Nanobody design against a MerR family transcriptional regulator

The starting design was a 122-residue nanobody that sat mainly on the N-terminal loop region of a MerR family transcriptional regulator from Actinomycetes and reached a neighbouring helix.

Target: MSLSSVTFPGAGSFPFGPDEALFPISAVTELTGIAAHTLRGYERAGLLRPARTDGGMRLYSSNDLAVVRRAAALSGEGVNLAGIRRILALEAEVAALQGQIDALRLKLSGH

Starting nanobody: QVQLVESGGGSVQAGGSLRLSCAASGSVLMILSMGWYRQAPGKQRELVAAISRGGSTKYADFVKGRFTISRDNAKNTVYLQMNSLKPEDTAVYYCKAVALLRRSGDVIEDYWGQGTQVTVSS

Modelled complex:
């Protein structure tokens, strides 16, 4: 994480989860350097599904920022949008499986 | 970089109401959430209520609908309306802000107010 920009303090510091809607699109462009039209393209491709305000404005989470940064890095490596979508889906699946493993390990240590 | 000013504490009889305010000021990119924590003597500080920039709210189980958190984004101010107060609510109430800092890189830090005393008499 050394080159990443936004990290939350430890879990007890932020009472909402990493999917909490926080950032308007202008903040995302400022934080990531990624143009708004590219962000909308990521949304159309199914990489992002930001929340909406009552007025219809997009709000992005910290997890959305991580996706945007990861997608931009893969694009810079020459991966096309279809490839990026597949890689992100696989990375999400790995993270979910790792979480299941960690939960099972905790149950075993609680014997 | 963020200064939090709490007000509205005091003493009330059981069943009464108080409204706490917390105004945030300073040089930040944005405030991501604000909330209230409390600490009674001999106890650990605990979450009472929080509100995110997106408007989501979170309440501790002990609140049971008695307290309402709200905010005025134009003033960077959060409020806690406390109704049906019980002696068990007696504590120092602390405002907390989680902020994204400006011009220091994109760093998220916690800020705490100095606390305001709430005393509920039987």
């Amino acid at each position: 994480m050394s080159l990443s920009s936004v990290t939350f303090p430890g879990a007890g510091s932020f009472p909402f989860g990493p999917d909490e809607a926080l950032f308007p699109i202008s903040a995302v462009t400022e934080l990531t350097g990624i143009a708004a039209h590219t962000l909308r393209g990521y949304e159309r491709a199914g990489l992002l599904r930001p929340a909406r305000t009552d007025g219809g404005m997009r709000l992005y989470s910290s997890n959305d920022l991580a996706v945007v940064r990861r997608a931009a890095a893969l694009s810079g490596e020459g991966v096309n949008l279809a490839g990026i979508r597949r890689i992100l889906a696989l990375e999400a699946e790995v993270a979910a499986l790792q979480g299941q493993i960690d939960a099972l390990r905790l149950k075993l240590s609680g014997h | 970089q963020v200064q939090l000013v709490e007000s509205g504490g005091g003493s009330v009889q059981a069943g009464g109401s108080l409204r706490l305010s917390c105004a945030a000021s300073g040089s930040v990119l944005m405030i991501l959430s604000m909330g209230w924590y409390r600490q009674a003597p001999g106890k650990q500080r605990e979450l009472v209520a929080a509100i995110s920039r997106g408007g989501s709210t979170k309440y501790a189980d002990f609140v049971k609908g008695r307290f309402t958190i709200s905010r005025d984004n134009a003033k960077n101010t959060v409020y806690l309306q406390m109704n049906s107060l019980k002696p068990e609510d007696t504590a120092v109430y602390y405002c907390k802000a989680v902020a994204l800092l400006r011009r220091s890189g994109d760093v998220i830090e916690d800020y705490w107010g100095q606390g305001t005393q709430v005393t509920v008499s039987s």

Numbering runs sequentially along each chain, not by an antibody scheme. CDR1 and CDR2 covered the target's stretch from Phe14 to Phe23, while CDR3 lay against its Val6, Phe8, Pro9, Ser13, Phe14 and Leu31. All structures and outcomes here were computed, not measured, with each model judged at its binding interface. Each trial was compared with the reference, the best design up to that point.

Trial 1. The binder was altered by S52N and G54L in CDR2. Ser52 had touched target Phe16 and hydrogen-bonded to Glu20, and Gly54 had made a backbone hydrogen bond with target Ala21. The predicted grip was greatly loosened. No reliable pose emerged. Leucine may have strained a turn suited to glycine, but the changes were not separated.

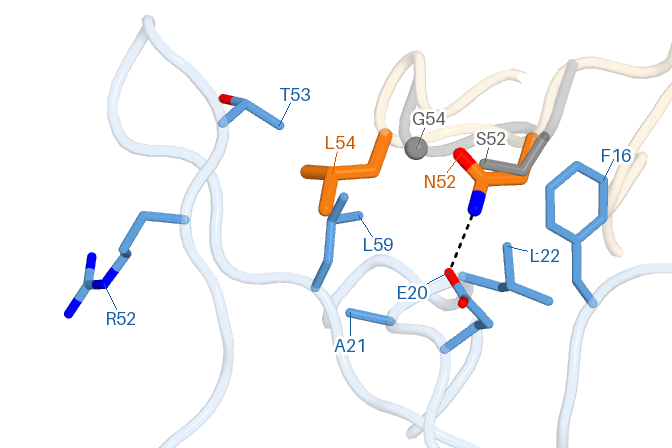
S52N and G54L near Phe16, Glu20 and Ala21, with old side chains gray, new ones orange and target residues blue. Throughout, dashed lines are the polar contacts of just the one model drawn; the text goes by what most predictions agree on, which may be fewer bonds.

Trial 2. S56D in CDR2 came with V98I and D106N in CDR3. Ser56 had contacted target Phe16 and Glu20, Val98 target Phe14, and Asp106 target Leu31. The result was a large predicted regression. The model could not place the binder with confidence. One possible cause was repulsion between the new aspartate and target Glu20.

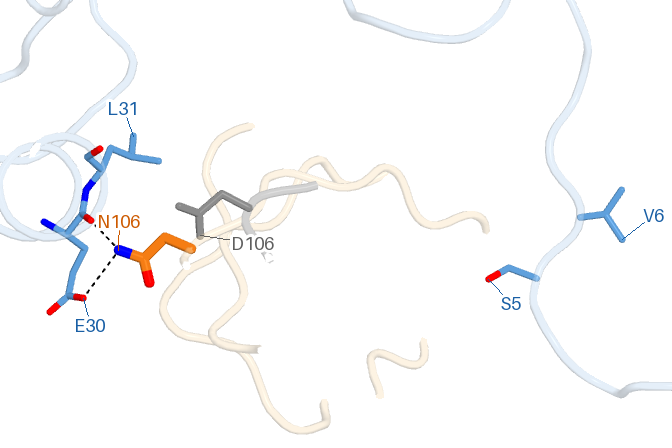
D106N beside target Glu30 and Leu31.

Trial 3. K96Q and I108V changed CDR3, where Lys96 had hydrogen-bonded to the target's Ser13 backbone and Ile108 had rested on its Val6, Phe8 and Pro9. This variant was predicted to bind better and became the reference. Gln96 kept the hydrogen bond, Val108 retained target Val6 and Phe8, and the binder's framework Tyr37 gained a bond to the target's Gly12 backbone. Dropping a charge and trimming a side chain may together have let the loop settle closer.

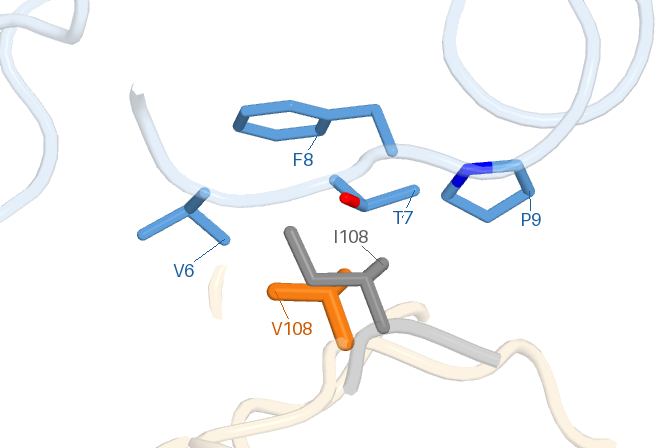
I108V beside target Val6, Phe8 and Pro9.

Trial 4. R53Y, Q96K and V108L were applied together. In CDR2, Arg53 had touched target Leu22 and bonded to its backbone; Gln96 had held target Ser13, and Val108 target Val6 and Phe8. The modelled grip was loosened. Lys96 still bonded to Ser13, but Tyr53 moved to target Pro24 and Leu108 to Pro9. Binder Leu32 and Ser33 lost hydrophobic partners, which probably outweighed the new contacts.

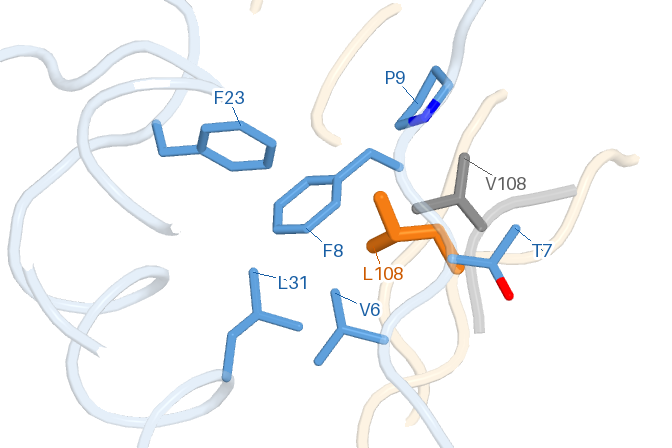
V108L among target Val6, Phe8, Pro9 and Phe23.

Trial 5. R53Y was paired with V98I, replacing the arginine on target Leu22 and the valine on target Pro9 and Phe14. The prediction fell far below the reference. Tyr53 again met Pro24, and Ile98 kept only Phe14. As in trial 4, binder Leu32 left target Phe8 and Leu22 and binder Ser33 left Phe14, suggesting that CDR1 had been unseated.

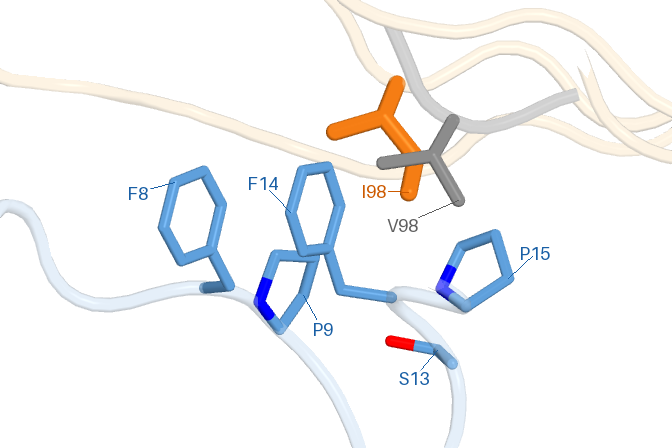
V98I near target Pro9 and Phe14.

Trial 6. S33A in CDR1 and S52Y replaced serines that had both touched target Phe16, with Ser33 also on Phe14 and Ser52 bonded to Glu20. Predicted binding was much worse. Ala33 kept its partners, while Tyr52 traded the Glu20 hydrogen bond for one to the target's Pro15 backbone. Binder Ala50 lost Pro15 and Phe16, so the large ring may have wedged that surface away.

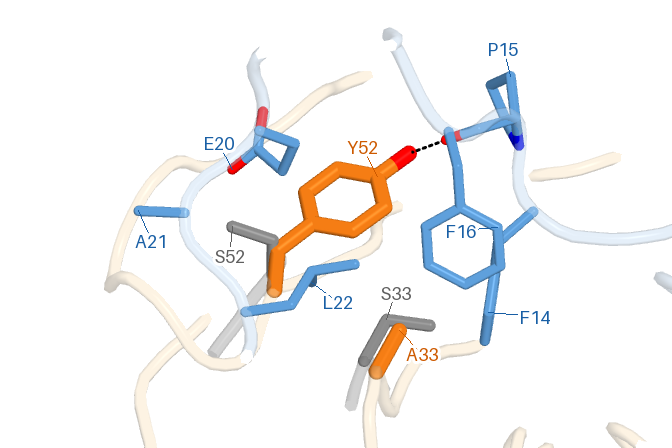
S52Y and S33A around target Phe14, Pro15, Phe16 and Glu20.

Trial 7. The binder was altered by A50Y and V98Q. Ala50 in CDR2 had lain against target Pro15 and Phe16, and Val98 against Pro9 and Phe14. Its computed hold weakened sharply, and no dependable pose was found. Tyrosine may have been too bulky for the alanine's place, and glutamine put a polar group on a nonpolar patch.

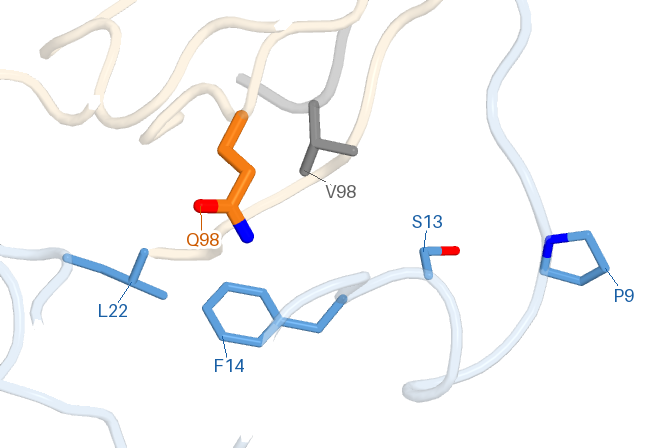
V98Q near target Pro9 and Phe14.

Trial 8. S52N, R53Y and V108L replaced residues on target Phe16 and Glu20, on Leu22, and on Val6 and Phe8, respectively. This was a predicted regression. Asn52 bonded to the target's Ala21 backbone, Tyr53 touched Pro24, and Leu108 added target Phe23 and a backbone bond with Thr7. However, binder Leu32 lost Phe8 and binder Ser33 lost Phe14, so the gains apparently came at CDR1's expense.

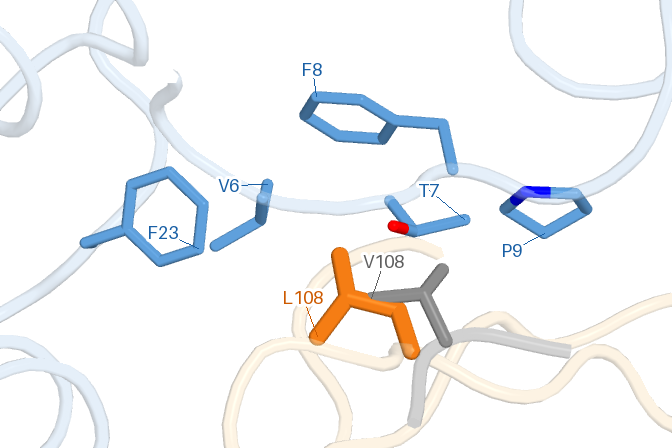
V108L beside target Val6, Thr7, Phe8 and Phe23.

Trial 9. V98H and V108D replaced the valines facing target Pro9 and Phe14, and Val6 and Phe8. The variant was predicted to bind about as well, and the reference was kept. The pose shifted, leaving His98 on Phe14 and Asp108 just grazing target Leu3. A new salt bridge from binder Arg103 to target Glu30 may have offset the lost hydrophobic packing.

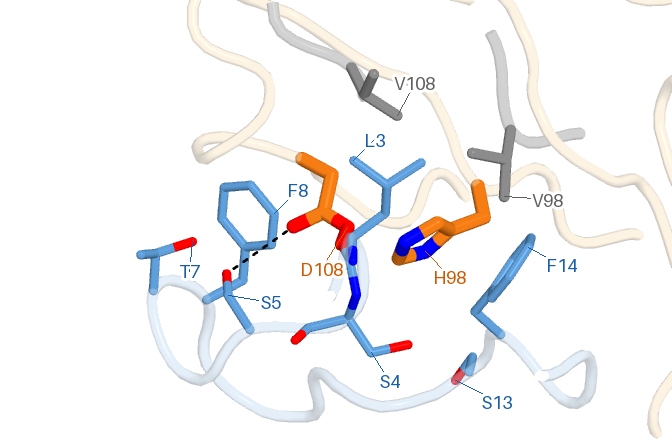
V108D and V98H near target Leu3, Phe8 and Phe14.

Trial 10. S52R and S56H replaced the serines that had both touched target Phe16 and hydrogen-bonded to Glu20. The predicted grip was much looser. Arg52 formed a salt bridge with Glu20, but the binder shifted, His56 moved to target Phe14, and binder Leu32 and Ser33 lost contacts. The charge pairing apparently could not compensate for the added bulk.

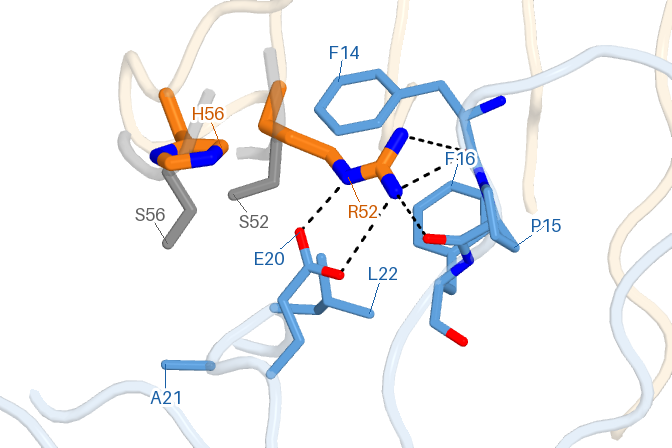
S52R and S56H around target Phe14, Phe16 and Glu20.

Trial 11. L29V in CDR1 came with I51V and S56R. Leu29 had touched target Glu30, Ile51 had only brushed Phe16, and Ser56 had bonded to Glu20. The model showed a steep decline from the reference. Both valines kept the old contacts, whereas Arg56 lay on target Phe16 and Leu22 without bonding to Glu20. It may have displaced binder Leu32, which lost Leu22 and Phe8.

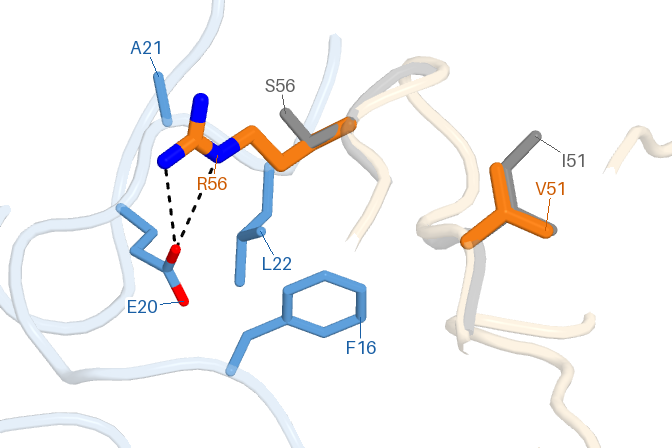
S56R and I51V near target Phe16, Glu20 and Leu22, with the old binder laid onto the new pose.

Trial 12. R53Y, Q96K and D106Y changed the residues on target Leu22, Ser13 and Leu31, respectively. Binding was predicted to be far worse. In a shifted pose, Tyr53 met target Met57 and Tyr106 bonded to Glu30, but Lys96 hardly reached Ser13. Binder Tyr37 also lost its bond to target Gly12, so weaker anchoring of that loop was a plausible cause.

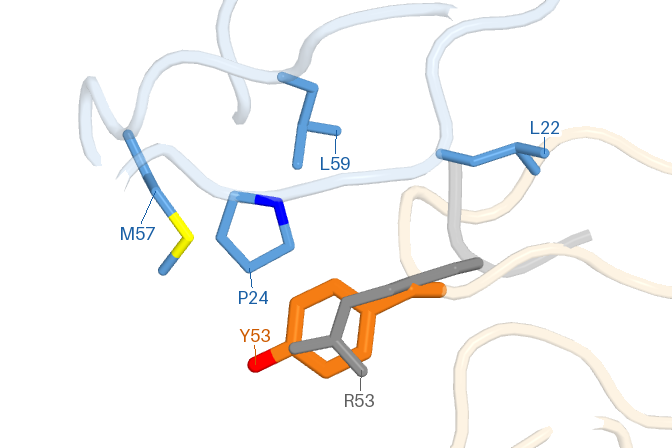
R53Y near target Leu22, Pro24, Met57 and Leu59.

Trial 13. The binder was altered by K58L, V98L and R102N. Lys58 in CDR2 had lain on target Pro15 and Phe16, Val98 on Pro9 and Phe14, and Arg102 in CDR3 had formed a salt bridge with target Glu30. The expected grip slackened. Both leucines kept their predecessors' partners, and Leu98 added target Phe8, but Asn102 found no stable contact. Losing the salt bridge may have contributed.

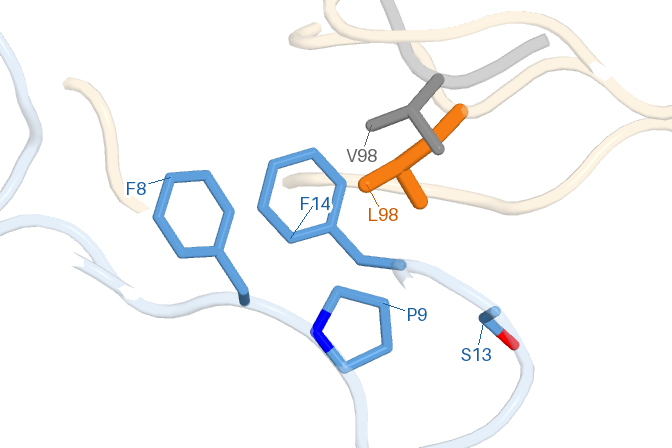
V98L among target Phe8, Pro9 and Phe14.

Trial 14. S52L, K58M and D106F replaced residues on target Phe16 and Glu20, on Pro15 and Phe16, and on Leu31. The outcome was a large computed regression, without a trustworthy pose. All three changes exchanged polar groups for nonpolar ones, which may have left the target's Glu20 short of partners.

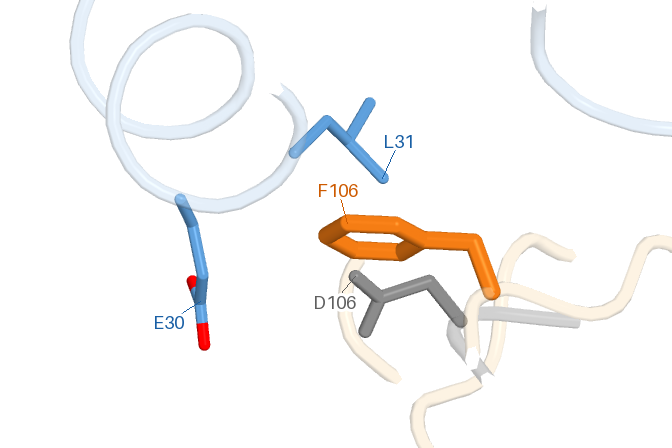
D106F beside target Glu30 and Leu31, with the variant laid onto the reference pose.

Trial 15. S33N, A50K and L100S were combined. Ser33 and Ala50 had covered target Phe14, Pro15 and Phe16, and Leu100 in CDR3 had touched target Leu31. The variant was predicted to bind much worse, and its placement was uncertain. Larger polar side chains probably fitted poorly against the rings, while serine offered leucine's former partner little nonpolar surface.

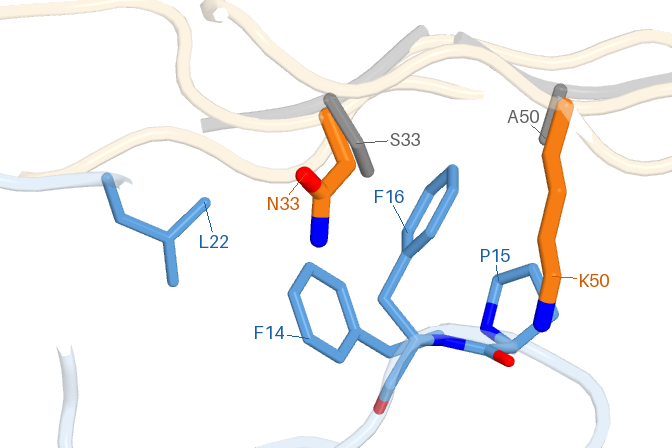
A50K and S33N near target Phe14, Pro15 and Phe16, with the variant laid onto the reference pose.

Trial 16. S33R and L100I replaced the serine on target Phe14 and Phe16 and the leucine on target Leu31. The modelled hold was greatly weakened. No convincing pose was obtained. A long, charged arginine in the serine's small space seemed the likelier problem, although the isoleucine was not tested alone.

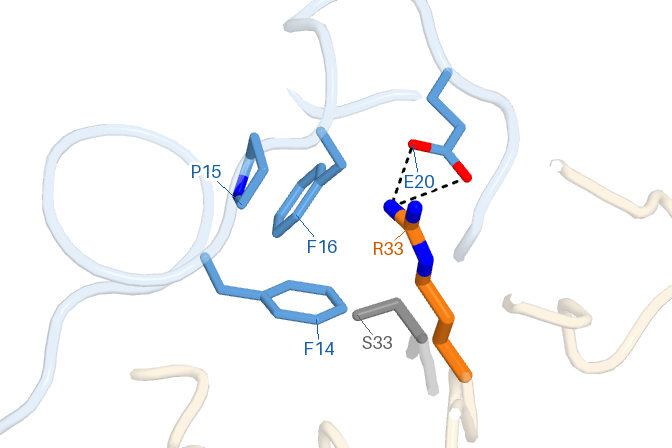
S33R near target Phe14 and Phe16.

Trial 17. S52N, R53Y and D106Y changed the residues on target Phe16 and Glu20, on Leu22, and on Leu31. This was a predicted improvement and became the reference. Asn52 touched Phe16 and Leu22 and bonded to the target's Ala21 backbone, while binder Lys58 formed a salt bridge with Glu20. Tyr53 lay across target Leu22, Pro24 and Leu59, and Tyr106 covered target Met1, Glu30 and Leu31, hydrogen-bonding to Glu30. The tyrosines probably widened the interface without unseating CDR1. Each change had also appeared in a poorer variant, so the combination seemed to matter.

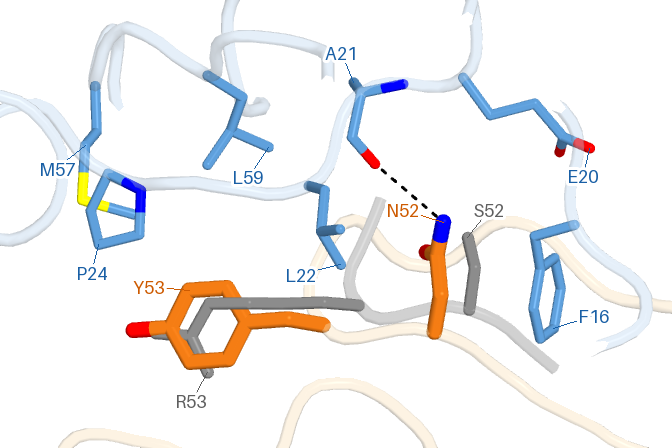
S52N and R53Y near target Phe16, Ala21, Leu22, Pro24 and Leu59.

Trial 18. L32W, S33L and N52V were applied together. Leu32 had nestled against target Phe8, Leu22 and Phe23, Ser33 against Phe14 and Phe16, and Asn52 had bonded to the Ala21 backbone. Predicted binding was far worse, with no credible pose. The larger CDR1 residues may have overfilled the centre, and valine could not supply a side-chain hydrogen bond.

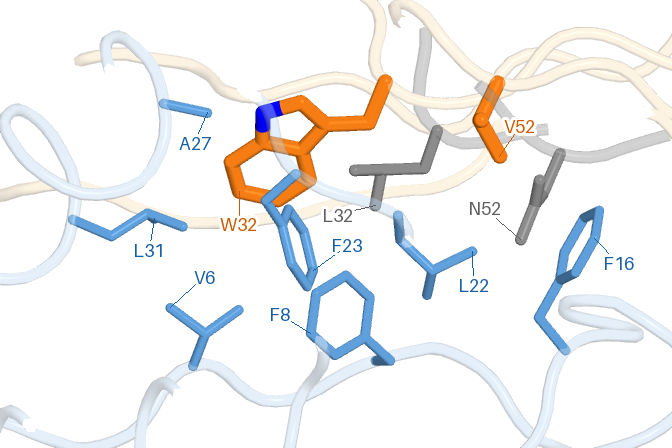
L32W and N52V near target Phe8, Phe16, Leu22 and Phe23.

The best design came from trial 17. It carried S52N, R53Y, K96Q, D106Y and I108V, had a confidently modelled interface, and was predicted to bind far better than the start.

Final nanobody: QVQLVESGGGSVQAGGSLRLSCAASGSVLMILSMGWYRQAPGKQRELVAAINYGGSTKYADFVKGRFTISRDNAKNTVYLQMNSLKPEDTAVYYCQAVALLRRSGYVVEDYWGQGTQVTVSS

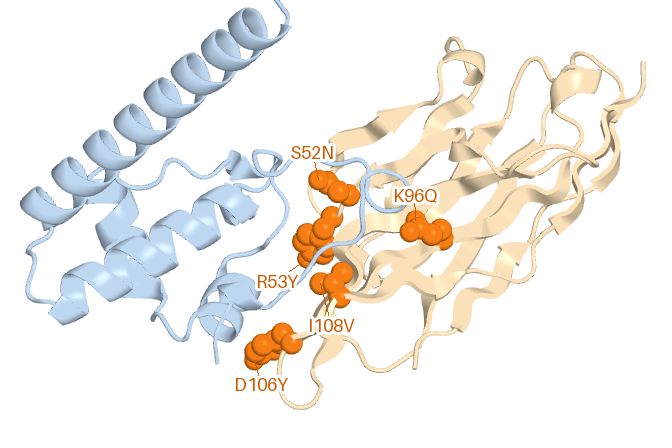
The final complex, with the target pale blue, the binder pale orange and side chains that differ from the start as orange spheres.

The predictions favored a close fit around the target's hydrophobic loop residues: binder Leu32 on Phe8, Leu22 and Phe23, small residues at binder positions 33 and 50 against Phe14, Pro15 and Phe16, and valines at 98 and 108 near Pro9. Polar anchors surrounded this core, with binder Gln96, Asp110 and Tyr37 holding target Ser13 and Gly12, Asn52 holding Ala21, Ser56 and Lys58 holding Glu20, and Arg102 holding Glu30. Tyrosines at binder positions 53 and 106 were favored together, alongside Asn52 and Gln96.

The predictions argued against bulk at binder positions 33, 50, 52 and 56, and against new contacts that pulled Leu32 off the target. Because every trial combined changes, these preferences describe combinations more securely than single residues.